# An antibody on the helices of a lysozyme inhibitor LprI domain

Our antibody covers a mostly helical surface, with a short loop at one side and charged residues scattered among nonpolar ones. That surface belongs to a lysozyme inhibitor LprI N-terminal domain-containing protein from Roseobacteraceae.

Here is the target: MTAAALLFALPLTIAARADTISERQLSADYAVCLGRLTAVTEHMWLMQDPLADALALRRDWVKALYDATRLLLPGDTPLREQHMMLRIRARRDQEQLLEAGAFSKDSRRARMAEATATRQLFTCHQLVTR

And here is the starting Fv: VH: EVKLEESGGGLVQPGGSLKLSCAASGFTFSEYTLSWVRQTPDKRLELVAATFEIVGLNYYPDSVKGRFTISRDRAKNTLYLQMSSLKSEDTAMYYCTRRSPFGYHGLDYWGQGTLVTVSA VL: DIVMTQSQKFMSTSVGDRVTVTCKASQNVGSRLAWYQQKPGQSPKGLIYSASNRASGVPDRFIGSGSGTDFTLTISNVQSGDLAEYFCQQSYSEPITFGAGTKLELK

Computed backbone of the complex, before any changes:
Amino acid sequence: MTAAALLFALPLTIAARADTISERQLSADYAVCLGRLTAVTEHMWLMQDPLADALALRRDWVKALYDATRLLLPGDTPLREQHMMLRIRARRDQEQLLEAGAFSKDSRRARMAEATATRQLFTCHQLVTR
Amino acid sequence: EVKLEESGGGLVQPGGSLKLSCAASGFTFSEYTLSWVRQTPDKRLELVAATFEIVGLNYYPDSVKGRFTISRDRAKNTLYLQMSSLKSEDTAMYYCTRRSPFGYHGLDYWGQGTLVTVSA
Amino acid sequence: DIVMTQSQKFMSTSVGDRVTVTCKASQNVGSRLAWYQQKPGQSPKGLIYSASNRASGVPDRFIGSGSGTDFTLTISNVQSGDLAEYFCQQSYSEPITFGAGTKLELK
Repeated sequence: MTAAALLFALPLTIAARADTISERQLSADYAVCLGRLTAVTEHMWLMQDPLADALALRRDWVKALYDATRLLLPGDTPLREQHMMLRIRARRDQEQLLEAGAFSKDSRRARMAEATATRQLFTCHQLVTR
Repeated sequence: EVKLEESGGGLVQPGGSLKLSCAASGFTFSEYTLSWVRQTPDKRLELVAATFEIVGLNYYPDSVKGRFTISRDRAKNTLYLQMSSLKSEDTAMYYCTRRSPFGYHGLDYWGQGTLVTVSA
Repeated sequence: DIVMTQSQKFMSTSVGDRVTVTCKASQNVGSRLAWYQQKPGQSPKGLIYSASNRASGVPDRFIGSGSGTDFTLTISNVQSGDLAEYFCQQSYSEPITFGAGTKLELK
């Protein structure tokens, strides 16, 4: 019932109290990071980058964290669907930024897209290195 | 205002070791890919190491893999190249370079270089 | 590794002329090609990125073109200050690789 987070309410008392905003946010953060790392890994494979396989190991580690945090939450179908949609949207958005950064003929758009993709991945590194 | 300044080059015997430094300023150090590129006496340019902070990985071509190590000290805004088991073919001018975060746009800044000579 | 070939090692020209430096990649690199200028005793300087975009401060007479495998750097109205060696570099795949250089000499 009680997760490592602190507070629960009522029939899911430990899960609801431990399922505070921090637990839901952590699972959502892993969903977004998994989506972004998936996009970068696929982009690097497309580009035949020799670092792609090493990055895929990190993506798989984040996937394990994402799966584990979902298992600690109550079986809430809308919540699981929301996190799945966050992951899918994060993957698509990151893929679009990487494509623009690599291939756009508009140099300003390409540079801005690369900068945005960089900022978005930086939060994933902070999350993984804790 | 971006500045890259290399140091630590010199004369070393085969089998020896050397550590190069690159002092960086004028940009957010941790948000860029940084690389070491060398120019051999015949003027050929060759990547010898890159550190991709955005993905947390380093790259080394086969010619130096296992002998060279790239690293950063974020507190000092300094990039390093630790070289060991040096060979005569490692004789070159070593440049610290900055790349876009994903490496798409080439090398936008180069330092002045530091000379490494490997000779008996 | 992607091999970058600059077939001419030396080119002679005169002030006011147009010169074209060529670069060929061993495989398709899209538009992810850069050009560098290196004057005697200096480090390389970025000239063109993404095949055709001039770096900041580069005069309009430097024109990069091409995509895929075949690329050119055209220098119109050559000036004495253009005496340098020119290198192409692909940024499509690691490791990044460079052409062997083309040295532009004035007659």

HC and LC mark the antibody's heavy and light chains, and residues without either label are the target's. Numbering runs sequentially along each chain. Every structure, and every verdict on binding, comes from computation rather than measurement.

## HC I54V

We begin in CDR-H2, where HC Ile54 rests against Thr118 and Leu121. In our computational screen, trimming it to valine is predicted to strengthen binding greatly, making this mutant the running best. Valine touches the same residues, so the contacts don't explain the gain. Perhaps the smaller side chain fits more comfortably against the helix.

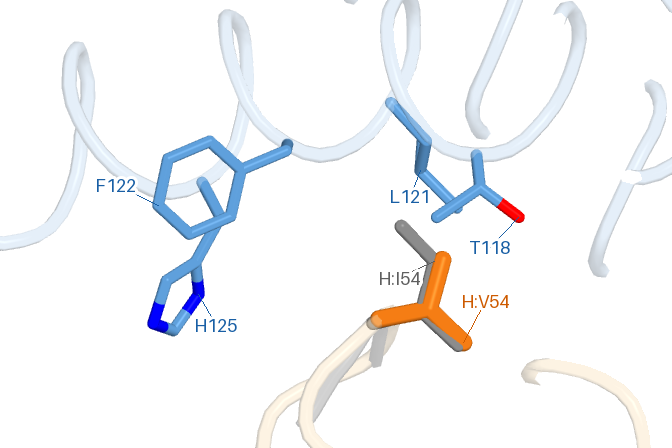
HC I54V beside Thr118, Leu121, Phe122 and His125, with the old side chain gray, the new one orange and target residues blue. Here and below, any dashes link polar atoms that lie close in one sampled model; a bond that most other predictions lack is treated as absent in the text.

## HC E53D and S100R

HC Glu53 grazes Phe122, while HC Ser100, in CDR-H3, hydrogen-bonds to Glu114. From what the model says, this pair likely enhances binding, and we keep both edits.

The pose shifts. HC Asp53 only brushes His125, but HC Arg100 forms a salt bridge with Glu114. That pairing plausibly outweighs the nearby like charge of Arg111, though neither edit is tested alone.

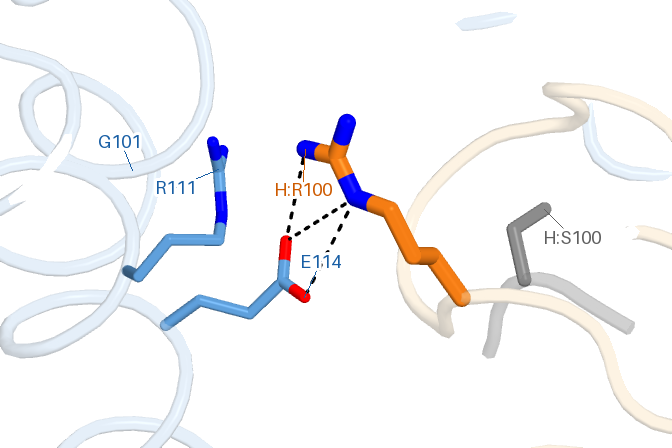
HC S100R with Gly101, Arg111 and Glu114, the old binder laid onto the new pose.

## HC G56D, L57I, H105V and LC E94V

HC Gly56 makes a backbone hydrogen bond to Arg58, and HC Leu57 lies against Ala54 and Leu55. HC His105 has no steady contact, and LC Glu94 touches Pro50 and Leu51. This mutant is predicted to bind more tightly and becomes the running best.

HC Asp56 keeps the backbone bond, HC Ile57 adds Leu51 and Arg58 to its contacts, and LC Val94 stays on Pro50. HC Val105 still has no partner. Fuller nonpolar packing may be the reason, but the edits share the credit.

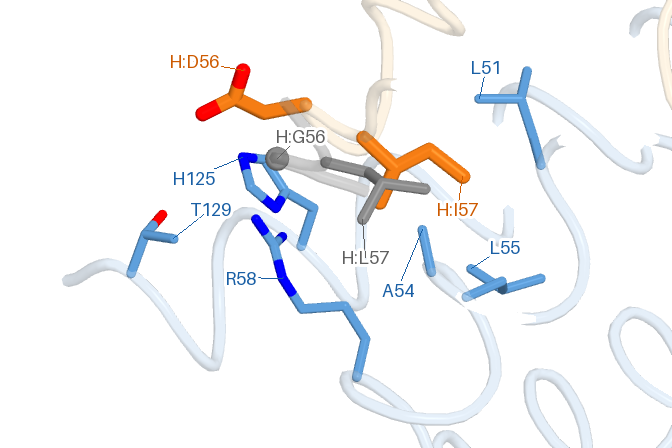
HC L57I and G56D with Leu51, Ala54, Leu55 and Arg58.

## HC N58L, R99D, R100E and G103L

HC Asn58 skims Leu51 and Ala54. HC Arg99 and Arg100 form salt bridges with Asp49 and Glu114, respectively, and the HC Gly103 backbone bonds to Asp49. The predictions say these edits hurt binding badly, so we drop them.

No reliable pose emerges. Still, putting acids where two arginines faced acids would be expected to turn attraction into repulsion.

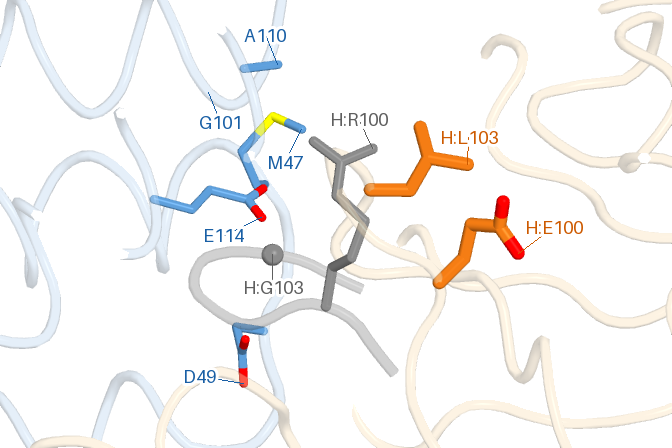
HC R100E and G103L laid onto the earlier design's pose, with Asp49, Gly101 and Glu114.

## HC T33R, D56E, N58K and R100N

HC Thr33 and Asn58 sit lightly on Leu51, HC Asp56 bonds to Arg58, and HC Arg100 pairs with Glu114. In the calculations, this set appears to compromise binding, and the running best stands.

HC Arg33 gains a salt bridge with Asp49. However, HC Asn100 hardly reaches Glu114, HC Glu56 trades Arg58 for His125, and HC Lys58 finds no partner. One new bridge apparently cannot cover the losses.

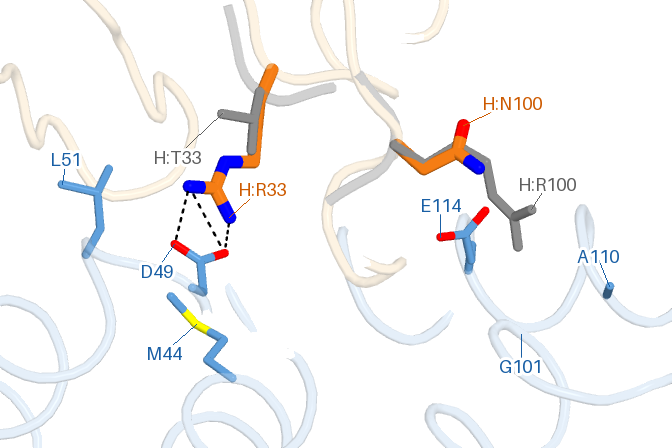
HC R100N and T33R with Asp49, Leu51 and Glu114.

## HC E31Y, T33Y, D56Q and I57L

HC Glu31 touches Ala115, and HC Thr33 grazes Leu51. HC Asp56 and Ile57 hold the stretch from Leu51 to Arg58. These edits render the modelled binder far less sticky, and we discard them.

Both tyrosines find packing partners, but HC Gln56 loses the bond to Arg58, HC Leu57 keeps only Ala54, and HC Tyr59 leaves Pro50 and Leu51. A loosened CDR-H2 is a likely explanation.

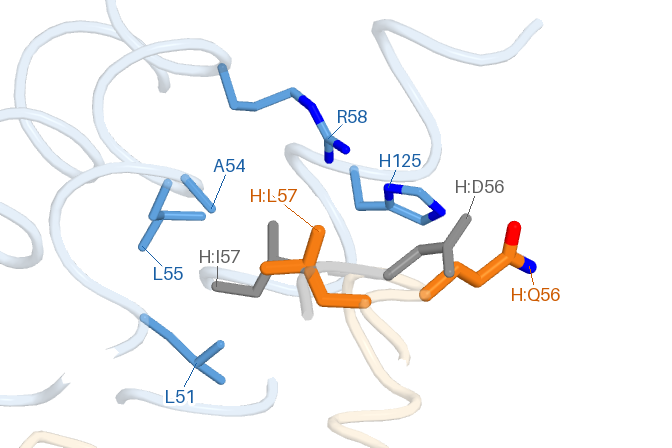
HC I57L and D56Q with Leu51, Ala54, Leu55, Arg58 and His125.

## HC F52L

HC Phe52 leans on Thr118. Our screen predicts that leucine leaves binding about unchanged, so phenylalanine stays. HC Leu52 gives up Thr118 and only brushes Leu51, which suggests the ring contributes little.

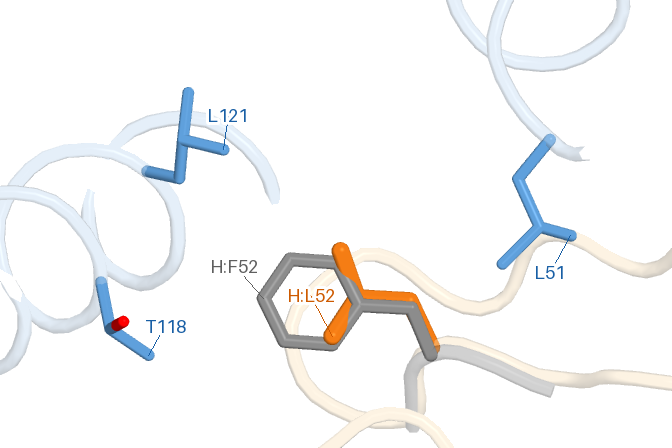
HC F52L with Leu51, Thr118 and Leu121.

## HC S30D

HC Ser30 is just within reach of Thr118. According to the model, aspartate likely has little effect on binding, and we keep serine. The contact remains marginal, so the new charge probably has nothing to act on.

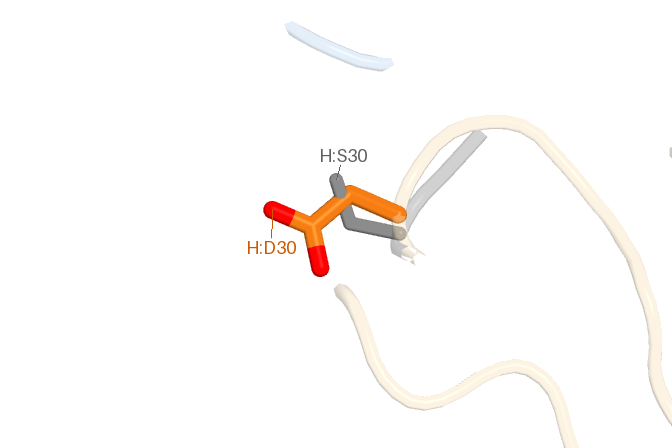
HC S30D, with no target residue close enough to draw.

## HC V54F, N58F, R100P and LC S93A

HC Val54 now sits on Thr118 and Phe122, and HC Arg100 holds Glu114. HC Asn58 skims Leu51 and Ala54, and LC Ser93 skims Gln48. This mutant is predicted to bind far more loosely and is set aside.

Both phenylalanines and the alanine keep the old contacts. HC Pro100 cannot form the salt bridge, and CDR-H3 loses backbone bonds to Met47 and Asp49. Proline may distort that loop, and the ring at HC 54 may be too bulky.

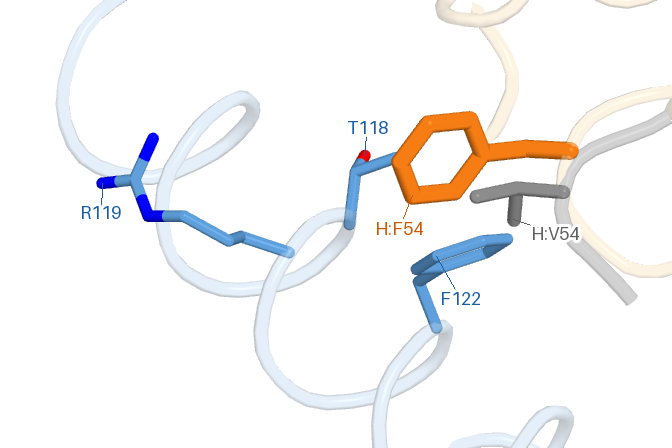
HC V54F with Thr118, Arg119 and Phe122.

## HC F52Y and Y59E

HC Phe52 touches Thr118, while HC Tyr59 covers Pro50 and Leu51. The change hurts predicted binding, so neither edit goes forward.

HC Tyr52 moves onto Leu51 and Leu121, HC Glu59 loses Pro50, and HC Tyr104 leaves Met47 and Pro50. A carboxylate is probably a poor substitute for a ring on this nonpolar patch, though the added hydroxyl could matter too.

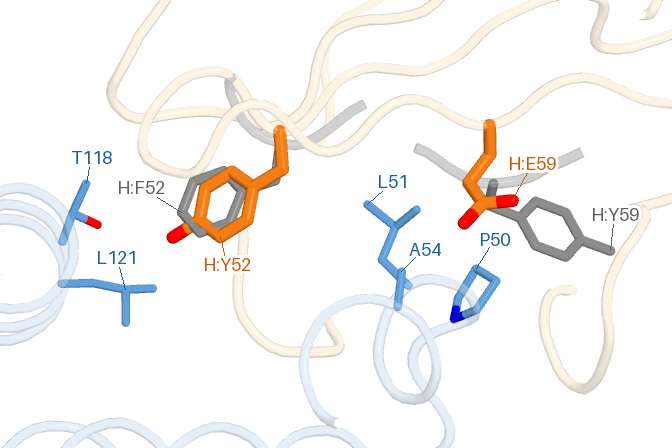
HC F52Y and Y59E with Pro50, Leu51, Thr118 and Leu121.

## HC A50P, I57Y, R100L and LC S91Y

HC Ala50 and LC Ser91 make glancing contact with Leu51 and Gln48, respectively. HC Ile57 packs from Leu51 to Arg58, and HC Arg100 pairs with Glu114. By the calculations, these edits appear to compromise binding severely, and we leave them behind.

The pose shifts, and HC Tyr57 retains only Leu51. HC Leu100 lies against Glu114 but cannot balance its charge, and HC Asp56 loses its bond to Arg58. Both sides of the interface seem to suffer.

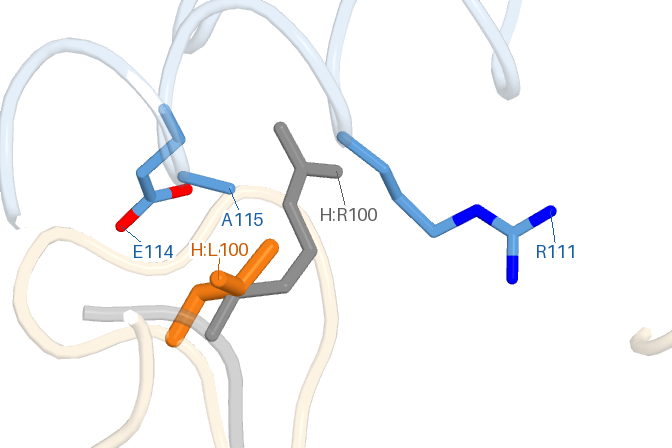
HC R100L with Arg111, Glu114 and Ala115, the old binder laid onto the new pose.

## HC E31D and F52L

HC Glu31 contacts Ala115, and HC Phe52 contacts Thr118. Together, the edits leave the modelled binder about as sticky as the running best, which we retain. Both replacements merely graze the target, so the original contacts look dispensable.

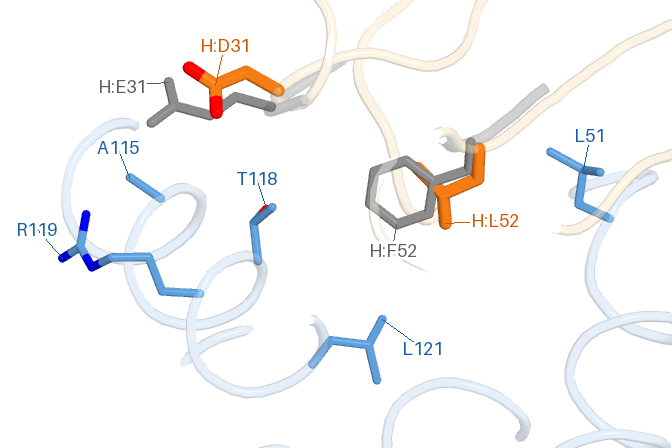
HC F52L and E31D with Leu51, Ala115 and Thr118.

## HC N58T, R99Y, Y104L and LC V29I

HC Asn58 skims Leu51 and Ala54, and HC Arg99 forms a salt bridge with Asp49. HC Tyr104 touches Pro50 and bonds, backbone to backbone, with Met47. LC Val29 has no steady contact. In our screen, this mutant is predicted to strengthen binding, and it becomes the running best.

HC Tyr99 both hydrogen-bonds to Asp49 and packs against it. HC Leu104 loses the Met47 bond but keeps Pro50, joined there by HC Leu47. Contacts at HC 58 and LC 29 stay as they were. Closer packing around the target's loop may more than repay the lost bridge.

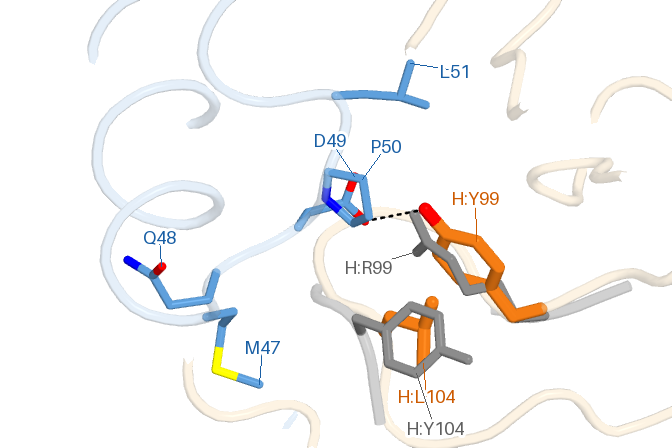
HC Y104L and R99Y with Met47, Asp49 and Pro50.

## HC S30K, G103H and LC R32N, V94N

HC Ser30 grazes Thr118, and the HC Gly103 backbone bonds to Asp49. LC Arg32 grips Met47, while LC Val94 touches Pro50 and bonds to Gln48 through its backbone. From what the model says, this set likely diminishes binding, and we decline it.

HC Lys30 remains peripheral. HC His103 abandons Asp49 for Gly101 and Glu114, and HC Arg100 loses its own bond to Gly101. LC Asn32 lets go of Met47, and LC Asn94 keeps only Pro50. The weakened hold around the loop probably outweighs the new bonds.

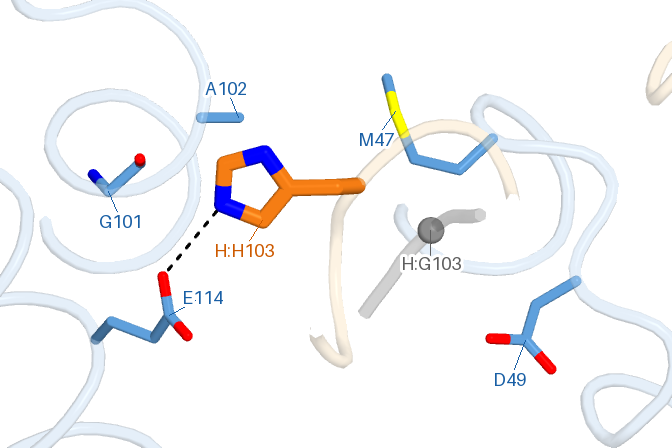
HC G103H with Asp49, Gly101, Ala102 and Glu114.

## What this target wants

The overall best carries HC E53D, I54V, G56D, L57I, N58T, R99Y, S100R, Y104L and H105V, plus LC V29I and E94V. It is predicted to bind far better than the start, with a confidently modelled interface.

Its sequence is: VH: EVKLEESGGGLVQPGGSLKLSCAASGFTFSEYTLSWVRQTPDKRLELVAATFDVVDITYYPDSVKGRFTISRDRAKNTLYLQMSSLKSEDTAMYYCTRYRPFGLVGLDYWGQGTLVTVSA VL: DIVMTQSQKFMSTSVGDRVTVTCKASQNIGSRLAWYQQKPGQSPKGLIYSASNRASGVPDRFIGSGSGTDFTLTISNVQSGDLAEYFCQQSYSVPITFGAGTKLELK

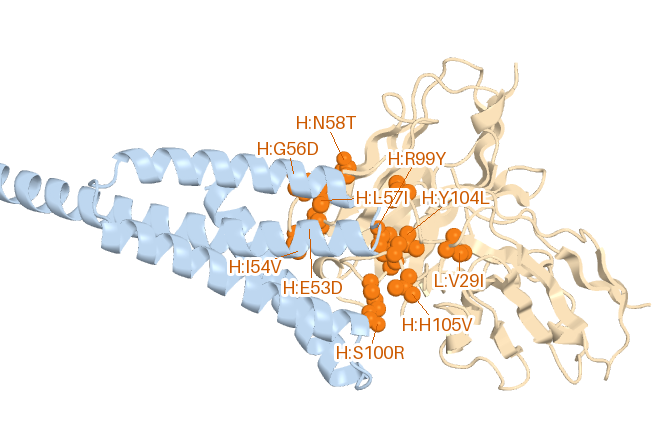
The final complex, with the target pale blue, the binder pale orange and side chains that differ from the start as orange spheres.

The predictions favor compact, branched side chains in CDR-H2: valine at HC 54 against Thr118 and Phe122, and isoleucine at HC 57 across Leu51, Ala54 and Leu55. The backbones of HC Val55 and Asp56 hold Arg58. Only the valine at HC 54 is a gain shown by a single edit.

In CDR-H3, they favor arginine at HC 100 facing Glu114, since every mutant that replaces it fares worse, albeit alongside other edits. HC Phe102, never varied, sits among Val40, Met44, Leu98, Ala117 and Leu121.

Around the target's loop, they favor tyrosine at HC 99 and glycine at HC 103 for Asp49, and LC Arg32 for Met47. Pro50 appears to suit nonpolar cover from HC Tyr59, HC Leu104 and LC Val94.

HC 30, 31 and 52 tolerate some change. The predictions argue against acids facing Asp49 or Glu114, a carboxylate over Pro50 and Leu51, and bulky rings at HC 54 or 57, though each warning rests on combined edits.